The binder covered a surface of the group 2 truncated hemoglobin YjbI from Pseudomonadota where aromatic and other nonpolar side chains from several helices lay beside loops and scattered charged residues.

Target sequence: MSQKTPYELMGKEEGIRAFAAAFYDAMDELPEAEHVRKMHAQSLTDIKEKLFEYLNGWFGGPHLYQEKYGSICLTDPHKPYKISESARDEWLLCWDKALDTVGASDELRTMLKDPIFRMADFMVNDREDTKAS

Starting minibinder, 90 residues: SNEAERERKEIKRLYRLGKALLDKLTRRVERLRPVAPASLVEGTLAFLKALRAEVERVRFDLAGLRYSIRILKGIELYLTGYKKWNYPNQ

Backbone model:
């Protein structure tokens, strides 16, 4: 079991900032992520900064997002989008691509796998299984 | 109607769930007080206090309760991962 936090393993603030940028660069570049990309503004500059701030605290560094916005919650109360399981999978594809881009260790990937899936899946609000029943 | 009755039952269920989540998350944050940054603890407790008031304001509003429950579940997932990585023995 690692004694290091994801913050330390990803390279602290500099590494997490690079990761957040790589994540949204992947969303911009990958044809497989086109649906989730369309849910975002033309410029990704603001959302890259927000993701960096959020992950920095969650992973064990300074709580930049919470200090700036007063909350650890990422959900915007007025977001109108339906988030499907397919959108979740596109999001996770971008996440995995970003991990490759920054050279994330196997230890870091293992630590993040389940909590990140649960958070991405949490954002789903349009599930096929509840509609099919 | 049966549809109206189902909605009233769901509203009651979500209100109870929201109150239970608020209590649980408040306890989780208090348990982190000895080890986590004071600003995180106090900020999260203040946010939970505001969200408790919101749950009361929307206690008969299905959409409002659903939204509040989503916020609470997101906080729960954050705290679960945060504790696991940063304070696994706490």
């Amino acid at each position: 079991m690692s004694q290091k936090t994801p913050y330390e393993l990803m390279g602290k603030e500099e590494g997490i900032r690079a990761f957040a940028a790589a994540f949204y660069d992947a969303m911009d570049e990958l044809p497989e992520a086109e649906h989730v990309r369309k849910m975002h503004a033309q410029s990704l500059t603001d959302i890259k900064e927000k993701l960096f701030e959020y992950l920095n605290g969650w992973f064990g560094g300074p709580h930049l997002y919470q200090e700036k916005y007063g909350s650890i919650c990422l959900t915007d109360p007025h977001k109108p989008y339906k988030i499907s399981e397919s959108a979740r999978d596109e999001w996770l594809l971008c996440w995995d691509k970003a991990l490759d881009t920054v050279g994330a260790s196997d230890e870091l990937r293992t630590m993040l796998k389940d909590p990140i899936f649960r958070m991405a899946d949490f954002m789903v609000n349009d599930r096929e299984d509840t509609k099919a029943s | 109607s049966n549809e109206a009755e189902r909605e009233r039952k769901e509203i009651k269920r979500l209100y109870r769930l929201g109150k239970a989540l608020l209590d649980k998350l408040t306890r989780r944050v208090e348990r982190l007080r000895p080890v986590a940054p004071a600003s995180l603890v106090e900020g999260t407790l203040a946010f939970l206090k505001a969200l408790r008031a919101e749950v009361e304001r929307v206690r008969f509003d299905l959409a409002g309760l659903r939204y509040s429950i989503r916020i609470l579940k997101g906080i729960e997932l954050y705290l679960t991962g945060y504790k696991k990585w940063n304070y696994p023995n706490q």

All structures here, and every gain, loss or lack of change, were computed rather than measured.

The binder's third helix supplied most of the starting interface, lying against target residues that included W58, I72 and F122, while its second helix met target H63, Q66 and S71. Each mutant was made from the best design so far, called the reference, and compared with it.

Mutant 1 swapped F to E at position 47, in the binder's second helix, where the phenylalanine had rested against target S71. It ranked better than the starting design and became the reference. The glutamate still touched target S71 but also hydrogen-bonded to it and to the backbone of target I72, and binder Y67 gained a hydrogen bond to target D76. A carboxylate probably suited this loop because it could accept hydrogen bonds from groups that a phenyl ring could only cover.

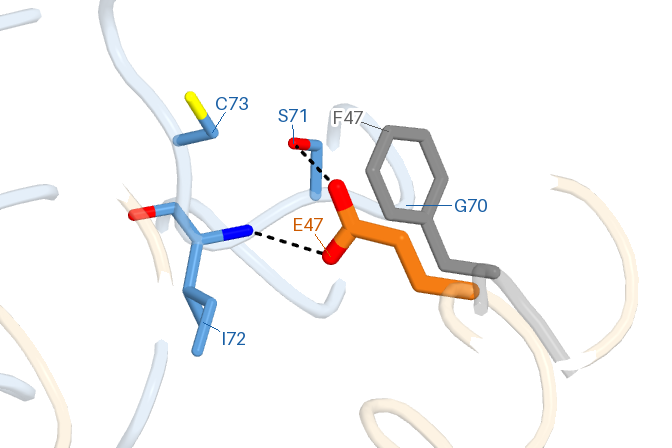
F to E at position 47, with the old side chain in gray, the new one in orange and target G70, S71, I72 and C73 in blue. These views use one predicted model apiece and draw its polar contacts as dashes; the text counts only contacts that most of the models share.

Mutant 2 combined E to L at position 47 with Y to V at position 78, in the third helix. The glutamate had bonded to target S71 and I72, while the tyrosine had packed against target Y54, W58 and I72 and hydrogen-bonded with W58. The pair ranked far worse than the reference. No reliable binding pose emerged, so new contacts could not be assigned. Losing the polar bonds, the large ring or both could have been responsible.

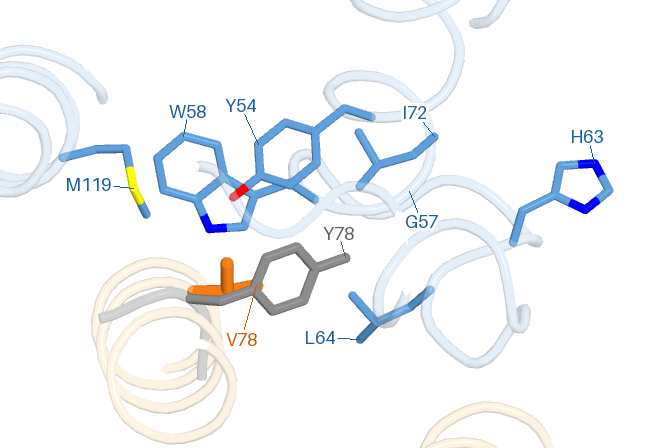
Y to V at position 78, shown with target Y54, G57, W58, H63, L64, I72 and M119.

Mutant 3 carried A to R at position 50, in the second helix, and G to E at position 81, in the third. The alanine had made no consistent contact, and the glycine had only grazed target W58 and P115. This mutant outperformed the reference in silico, and both swaps were kept. Binder R50 hydrogen-bonded to the backbone of target G70, while binder E81 lay against target W58 and P115 and formed a salt bridge with R118. These additions apparently outweighed the hydrogen bonds lost from binder Y78 to target H63 and from binder W85 to target M111, though neither swap could be credited alone.

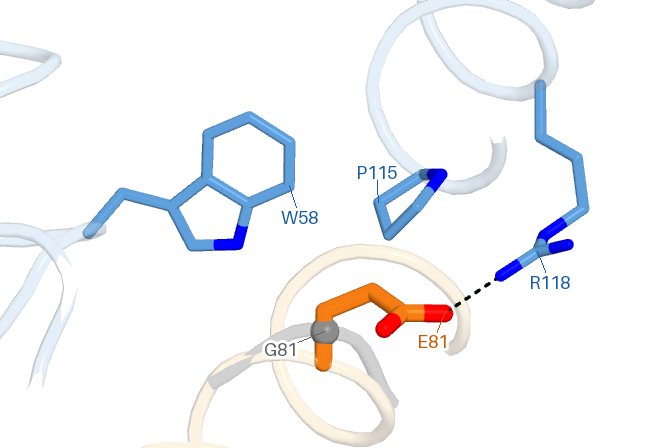
G to E at position 81, shown with target W58, P115 and R118.

In mutant 4, the swap was T to R at position 44, a second-helix site that had hydrogen-bonded to target Q66. Binding was predicted to be much weaker. The arginine lay against target I72, and binder L79 lost its contact with that residue. The long, charged side chain may have disturbed the packing there, a cost that a new backbone hydrogen bond from binder S39 to target Q66 did not offset.

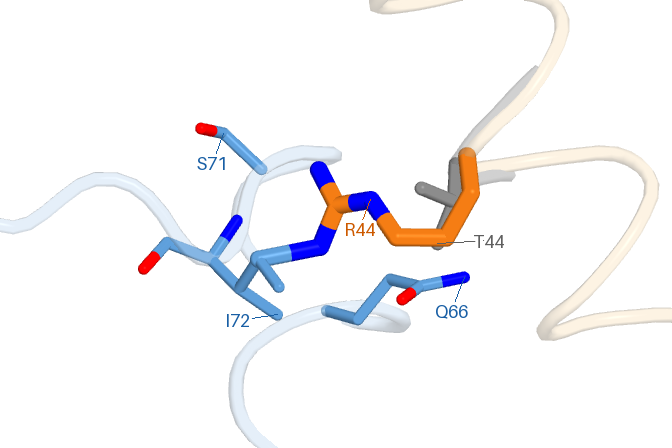
T to R at position 44, with target Q66, S71 and I72.

Mutant 5 changed Y to L at position 78 and Y to Q at position 82, one helical turn apart. The first tyrosine had sat against target Y54, W58 and I72, and the second against target W58 and H63, with a hydrogen bond to H63. The mutant ranked worse. The leucine kept target Y54 and W58 but exchanged I72 for M119 and lost the bond to the W58 backbone, while the glutamine touched only W58. Aromatic rings probably covered this patch better, although the cost could not be divided between the swaps.

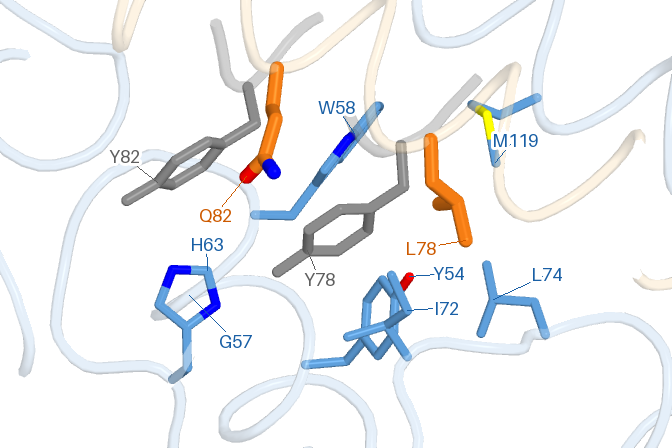
Y to L at position 78 and Y to Q at position 82, with target Y54, G57, W58, H63, I72, L74 and M119.

Mutant 6 paired E to F at position 47 with E to G at position 81. The first glutamate had bonded to target S71 and I72, and the second had met target W58, P115 and R118. In silico, the combination underperformed the reference. The phenylalanine touched target S71 and C73 without hydrogen bonding, the glycine merely brushed target W58, and binder T44 and R50 lost their hydrogen bonds to the target. The missing polar contacts were the likely cause, consistent with mutants 1 and 3.

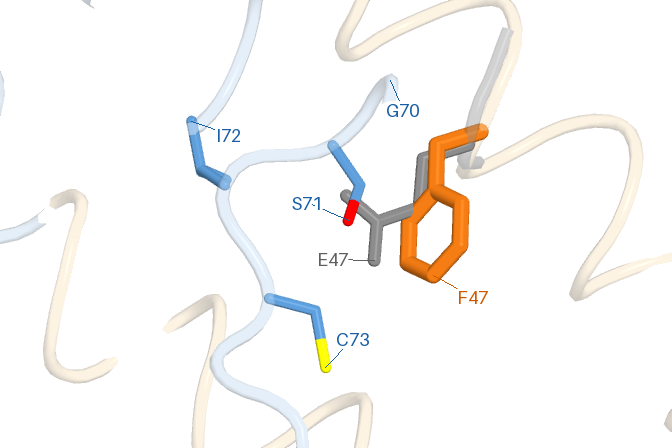
E to F at position 47, with target G70, S71, I72 and C73.

Mutant 7 made the single swap E to N at position 47, putting a shorter, neutral side chain where glutamate had engaged target S71 and I72. It was predicted to bind more weakly. The asparagine kept a hydrogen bond to target S71 but not to the I72 backbone, and binder T44 let go of target Q66, although binder Y78 regained its bond to target H63. Polarity alone therefore seemed insufficient, and glutamate's reach or charge probably mattered.

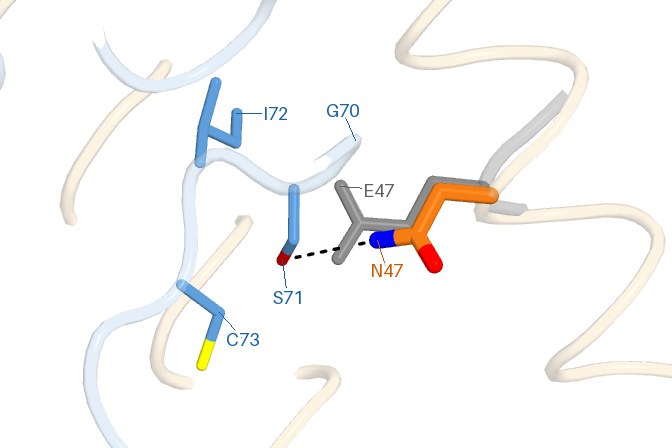
E to N at position 47, with target G70, S71, I72 and C73.

Mutant 8 joined E to R at position 47 with I to S at position 71, in the third helix. The glutamate had held target S71 and I72, and the isoleucine had rested on target C73 and T75. This mutant underperformed by a wide margin in silico. The arginine hardly reached target S71 and C73, while the new serine hydrogen-bonded to target T75. Arginine presumably could not replace a hydrogen-bond acceptor, and serine offered less packing surface, but their separate effects were unresolved.

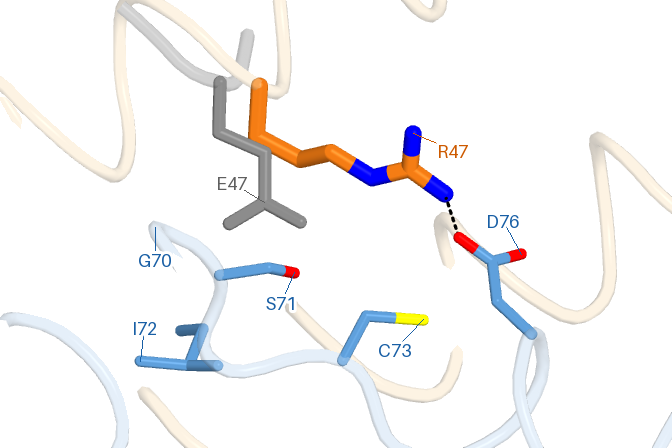
E to R at position 47, with target G70, S71, I72, C73 and D76.

Mutant 9 reversed a third-helix charge with K to E at position 73, where the lysine had leaned on target F122. The ranking was essentially unchanged, and the reference stayed. The glutamate touched the same ring, suggesting that this contact did not depend on the sign of the charge.

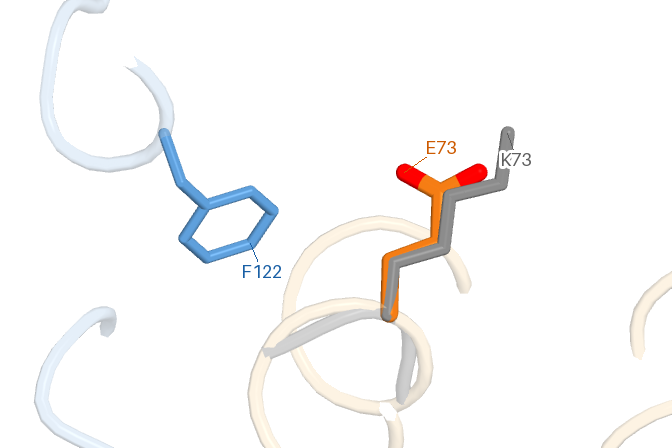
K to E at position 73, with target F122.

Mutant 10 swapped I to K at position 71, where the isoleucine had contacted target C73 and T75. It was predicted to bind more tightly and became the reference. The lysine preserved both contacts and added a salt bridge with target D76, although binder K73 no longer touched target F122. Its hydrocarbon stem likely stood in for the isoleucine while its charged tip reached the nearby acid.

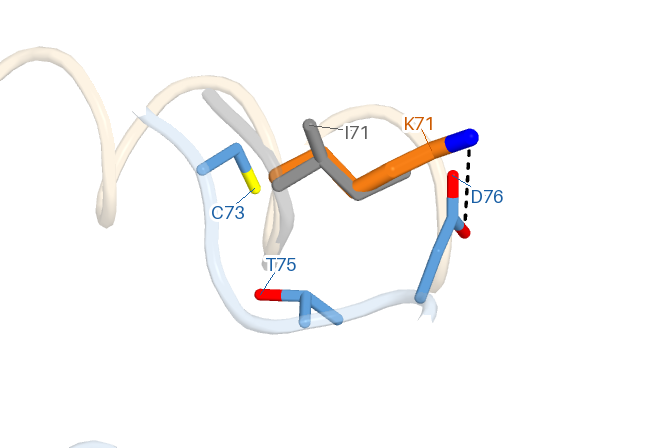
I to K at position 71, with target C73, T75 and D76.

In mutant 11, Y to F at position 82 removed the hydroxyl from a residue that had packed against target W58 and H63 and hydrogen-bonded to the latter. The mutant ranked about level with the reference and was not carried forward. The phenylalanine retained both packing contacts without the hydrogen bond, so the ring appeared to matter more than its hydroxyl.

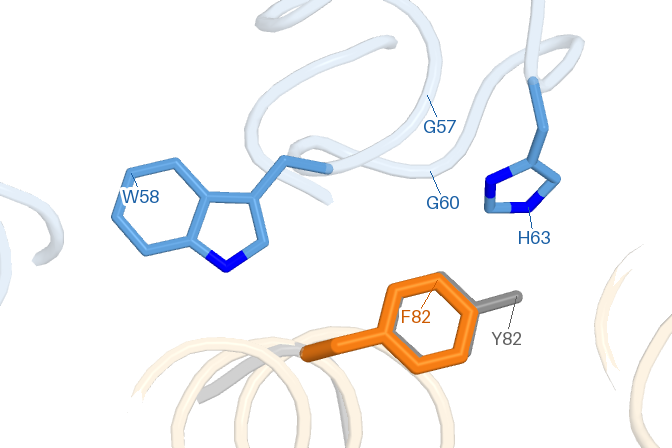
Y to F at position 82, with target G57, W58, G60 and H63.

Mutant 12 introduced Y to T at position 67, in the third helix. The tyrosine had lain against target T75 and K79 and hydrogen-bonded to D76. The swap ranked worse. The threonine found no lasting partner, binder K71 lost its packing against target C73 and T75, and binder R70 lost its bond to the backbone of target V124. The larger residue probably both reached the target and helped to seat its neighbors.

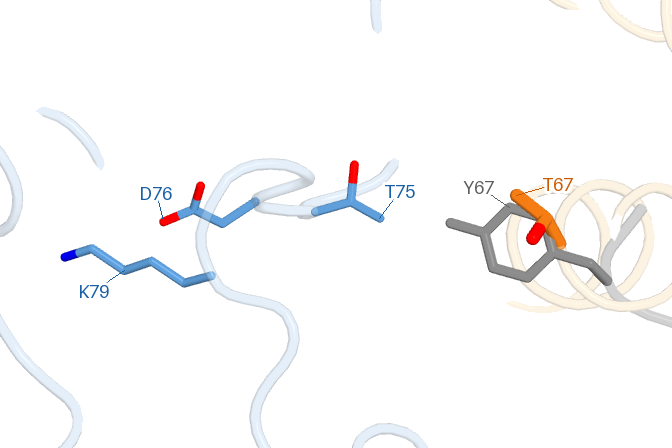
Y to T at position 67, with target T75, D76 and K79.

Mutant 13 shortened an acidic side chain with E to D at position 81, where glutamate had touched target W58 and P115 and paired with R118. Predicted binding was about the same, and the glutamate was retained. The aspartate reproduced the packing and the salt bridge, which suggested that either length could serve.

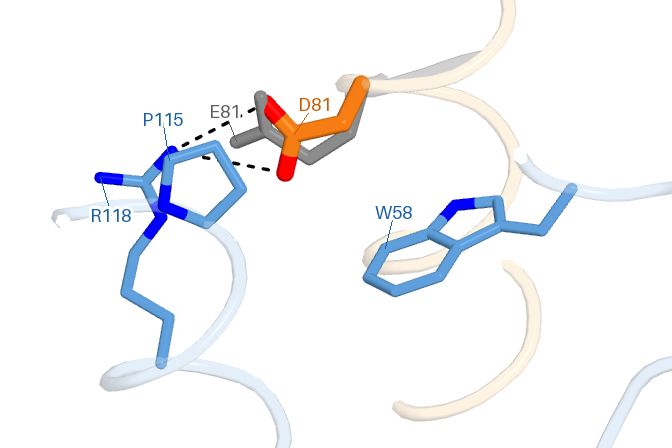
E to D at position 81, with target W58, P115 and R118.

Mutant 14 carried W to F at position 85, near the end of the third helix, where tryptophan had nestled among target P6, W58, F59, M111, L112 and P115. It performed on a par with the reference in silico and was not adopted. The phenylalanine reached the same residues, while binder K73 regained target F122 and binder Y82 lost its hydrogen bond to target H63. This nonpolar patch seemed to accept either aromatic side chain.

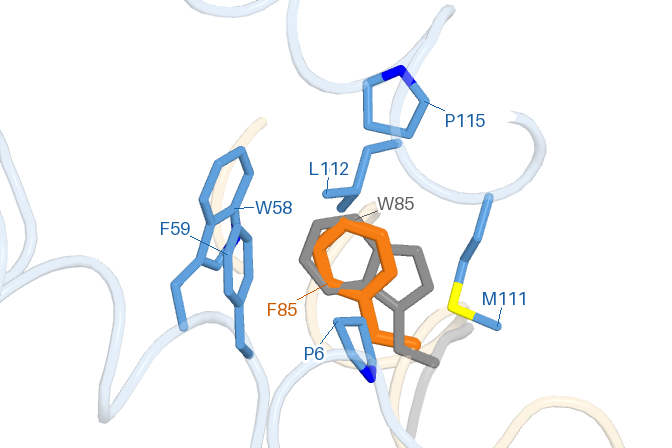
W to F at position 85, with target P6, W58, F59, M111, L112 and P115.

Mutant 15 swapped I to M at position 75, a third-helix site that had packed against target I72. It ranked about the same, leaving the reference in place. The methionine made the same contact, so a branched and a flexible nonpolar side chain appeared similarly suitable.

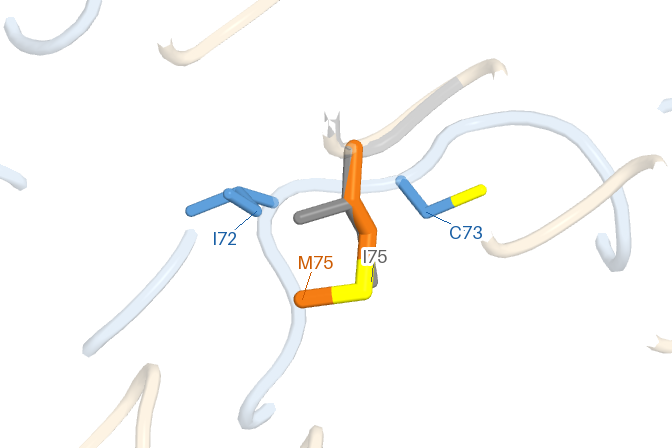
I to M at position 75, with target I72 and C73.

Mutant 16 changed Y to Q at position 78, where the tyrosine had contacted target Y54, W58 and I72 and hydrogen-bonded with W58. It was predicted to bind far more weakly. The glutamine hydrogen-bonded to target Y54 and the backbones of I72 and L74, and touched I72, L74 and M119, but lost W58 entirely. Other contacts shifted too, with binder T44 and R50 losing their hydrogen bonds to the target. The new polar bonds apparently could not replace a large ring against target W58, in keeping with the mutants that carried valine or leucine here.

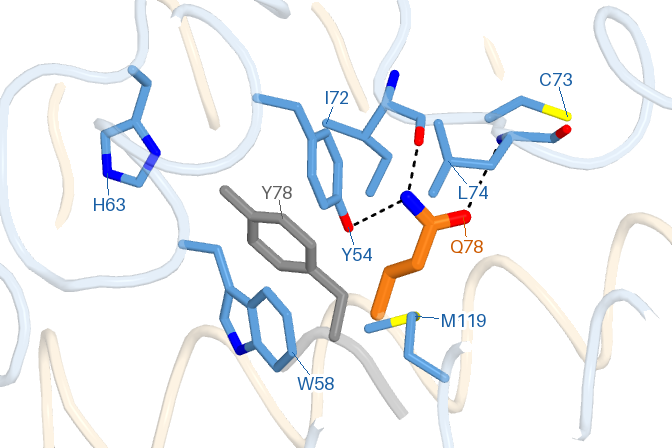
Y to Q at position 78, with target Y54, W58, H63, I72, C73, L74 and M119.

Mutant 10 was the best design overall, ranking far better than the start, and its interface was predicted with confidence. It carried F to E at position 47, A to R at position 50, I to K at position 71 and G to E at position 81.

Final sequence: SNEAERERKEIKRLYRLGKALLDKLTRRVERLRPVAPASLVEGTLAELKRLRAEVERVRFDLAGLRYSIRKLKGIELYLTEYKKWNYPNQ

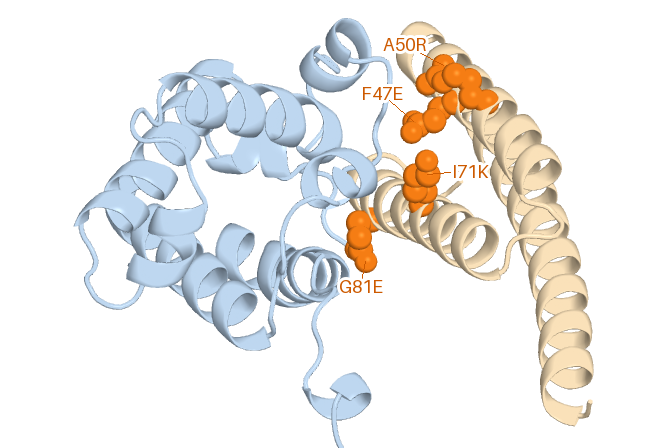
The whole final complex, with the target in pale blue, the binder in pale orange and side chains that differ from the start as orange spheres.

The predictions favored a binder that placed aromatic side chains around target W58 and matched the surrounding polar groups. Binder position 78 did best with tyrosine, whereas positions 82 and 85 also accepted phenylalanine, and position 75 took isoleucine or methionine. Around this core, they favored glutamate at binder position 47 for target S71 and the I72 backbone, tyrosine at 67 and lysine at 71 for target T75 and D76, and threonine at 44 for target Q66. Arginine at binder position 50 and glutamate at 81, facing target G70 and R118 respectively, were favored as a pair, and aspartate served about as well at 81. Either charge was tolerated at binder position 73.

The changes to avoid in the binder, according to the predictions, were a smaller, nonaromatic residue at 78, a short one such as threonine at 67, arginine at 44 and loss of the carboxylate at 47.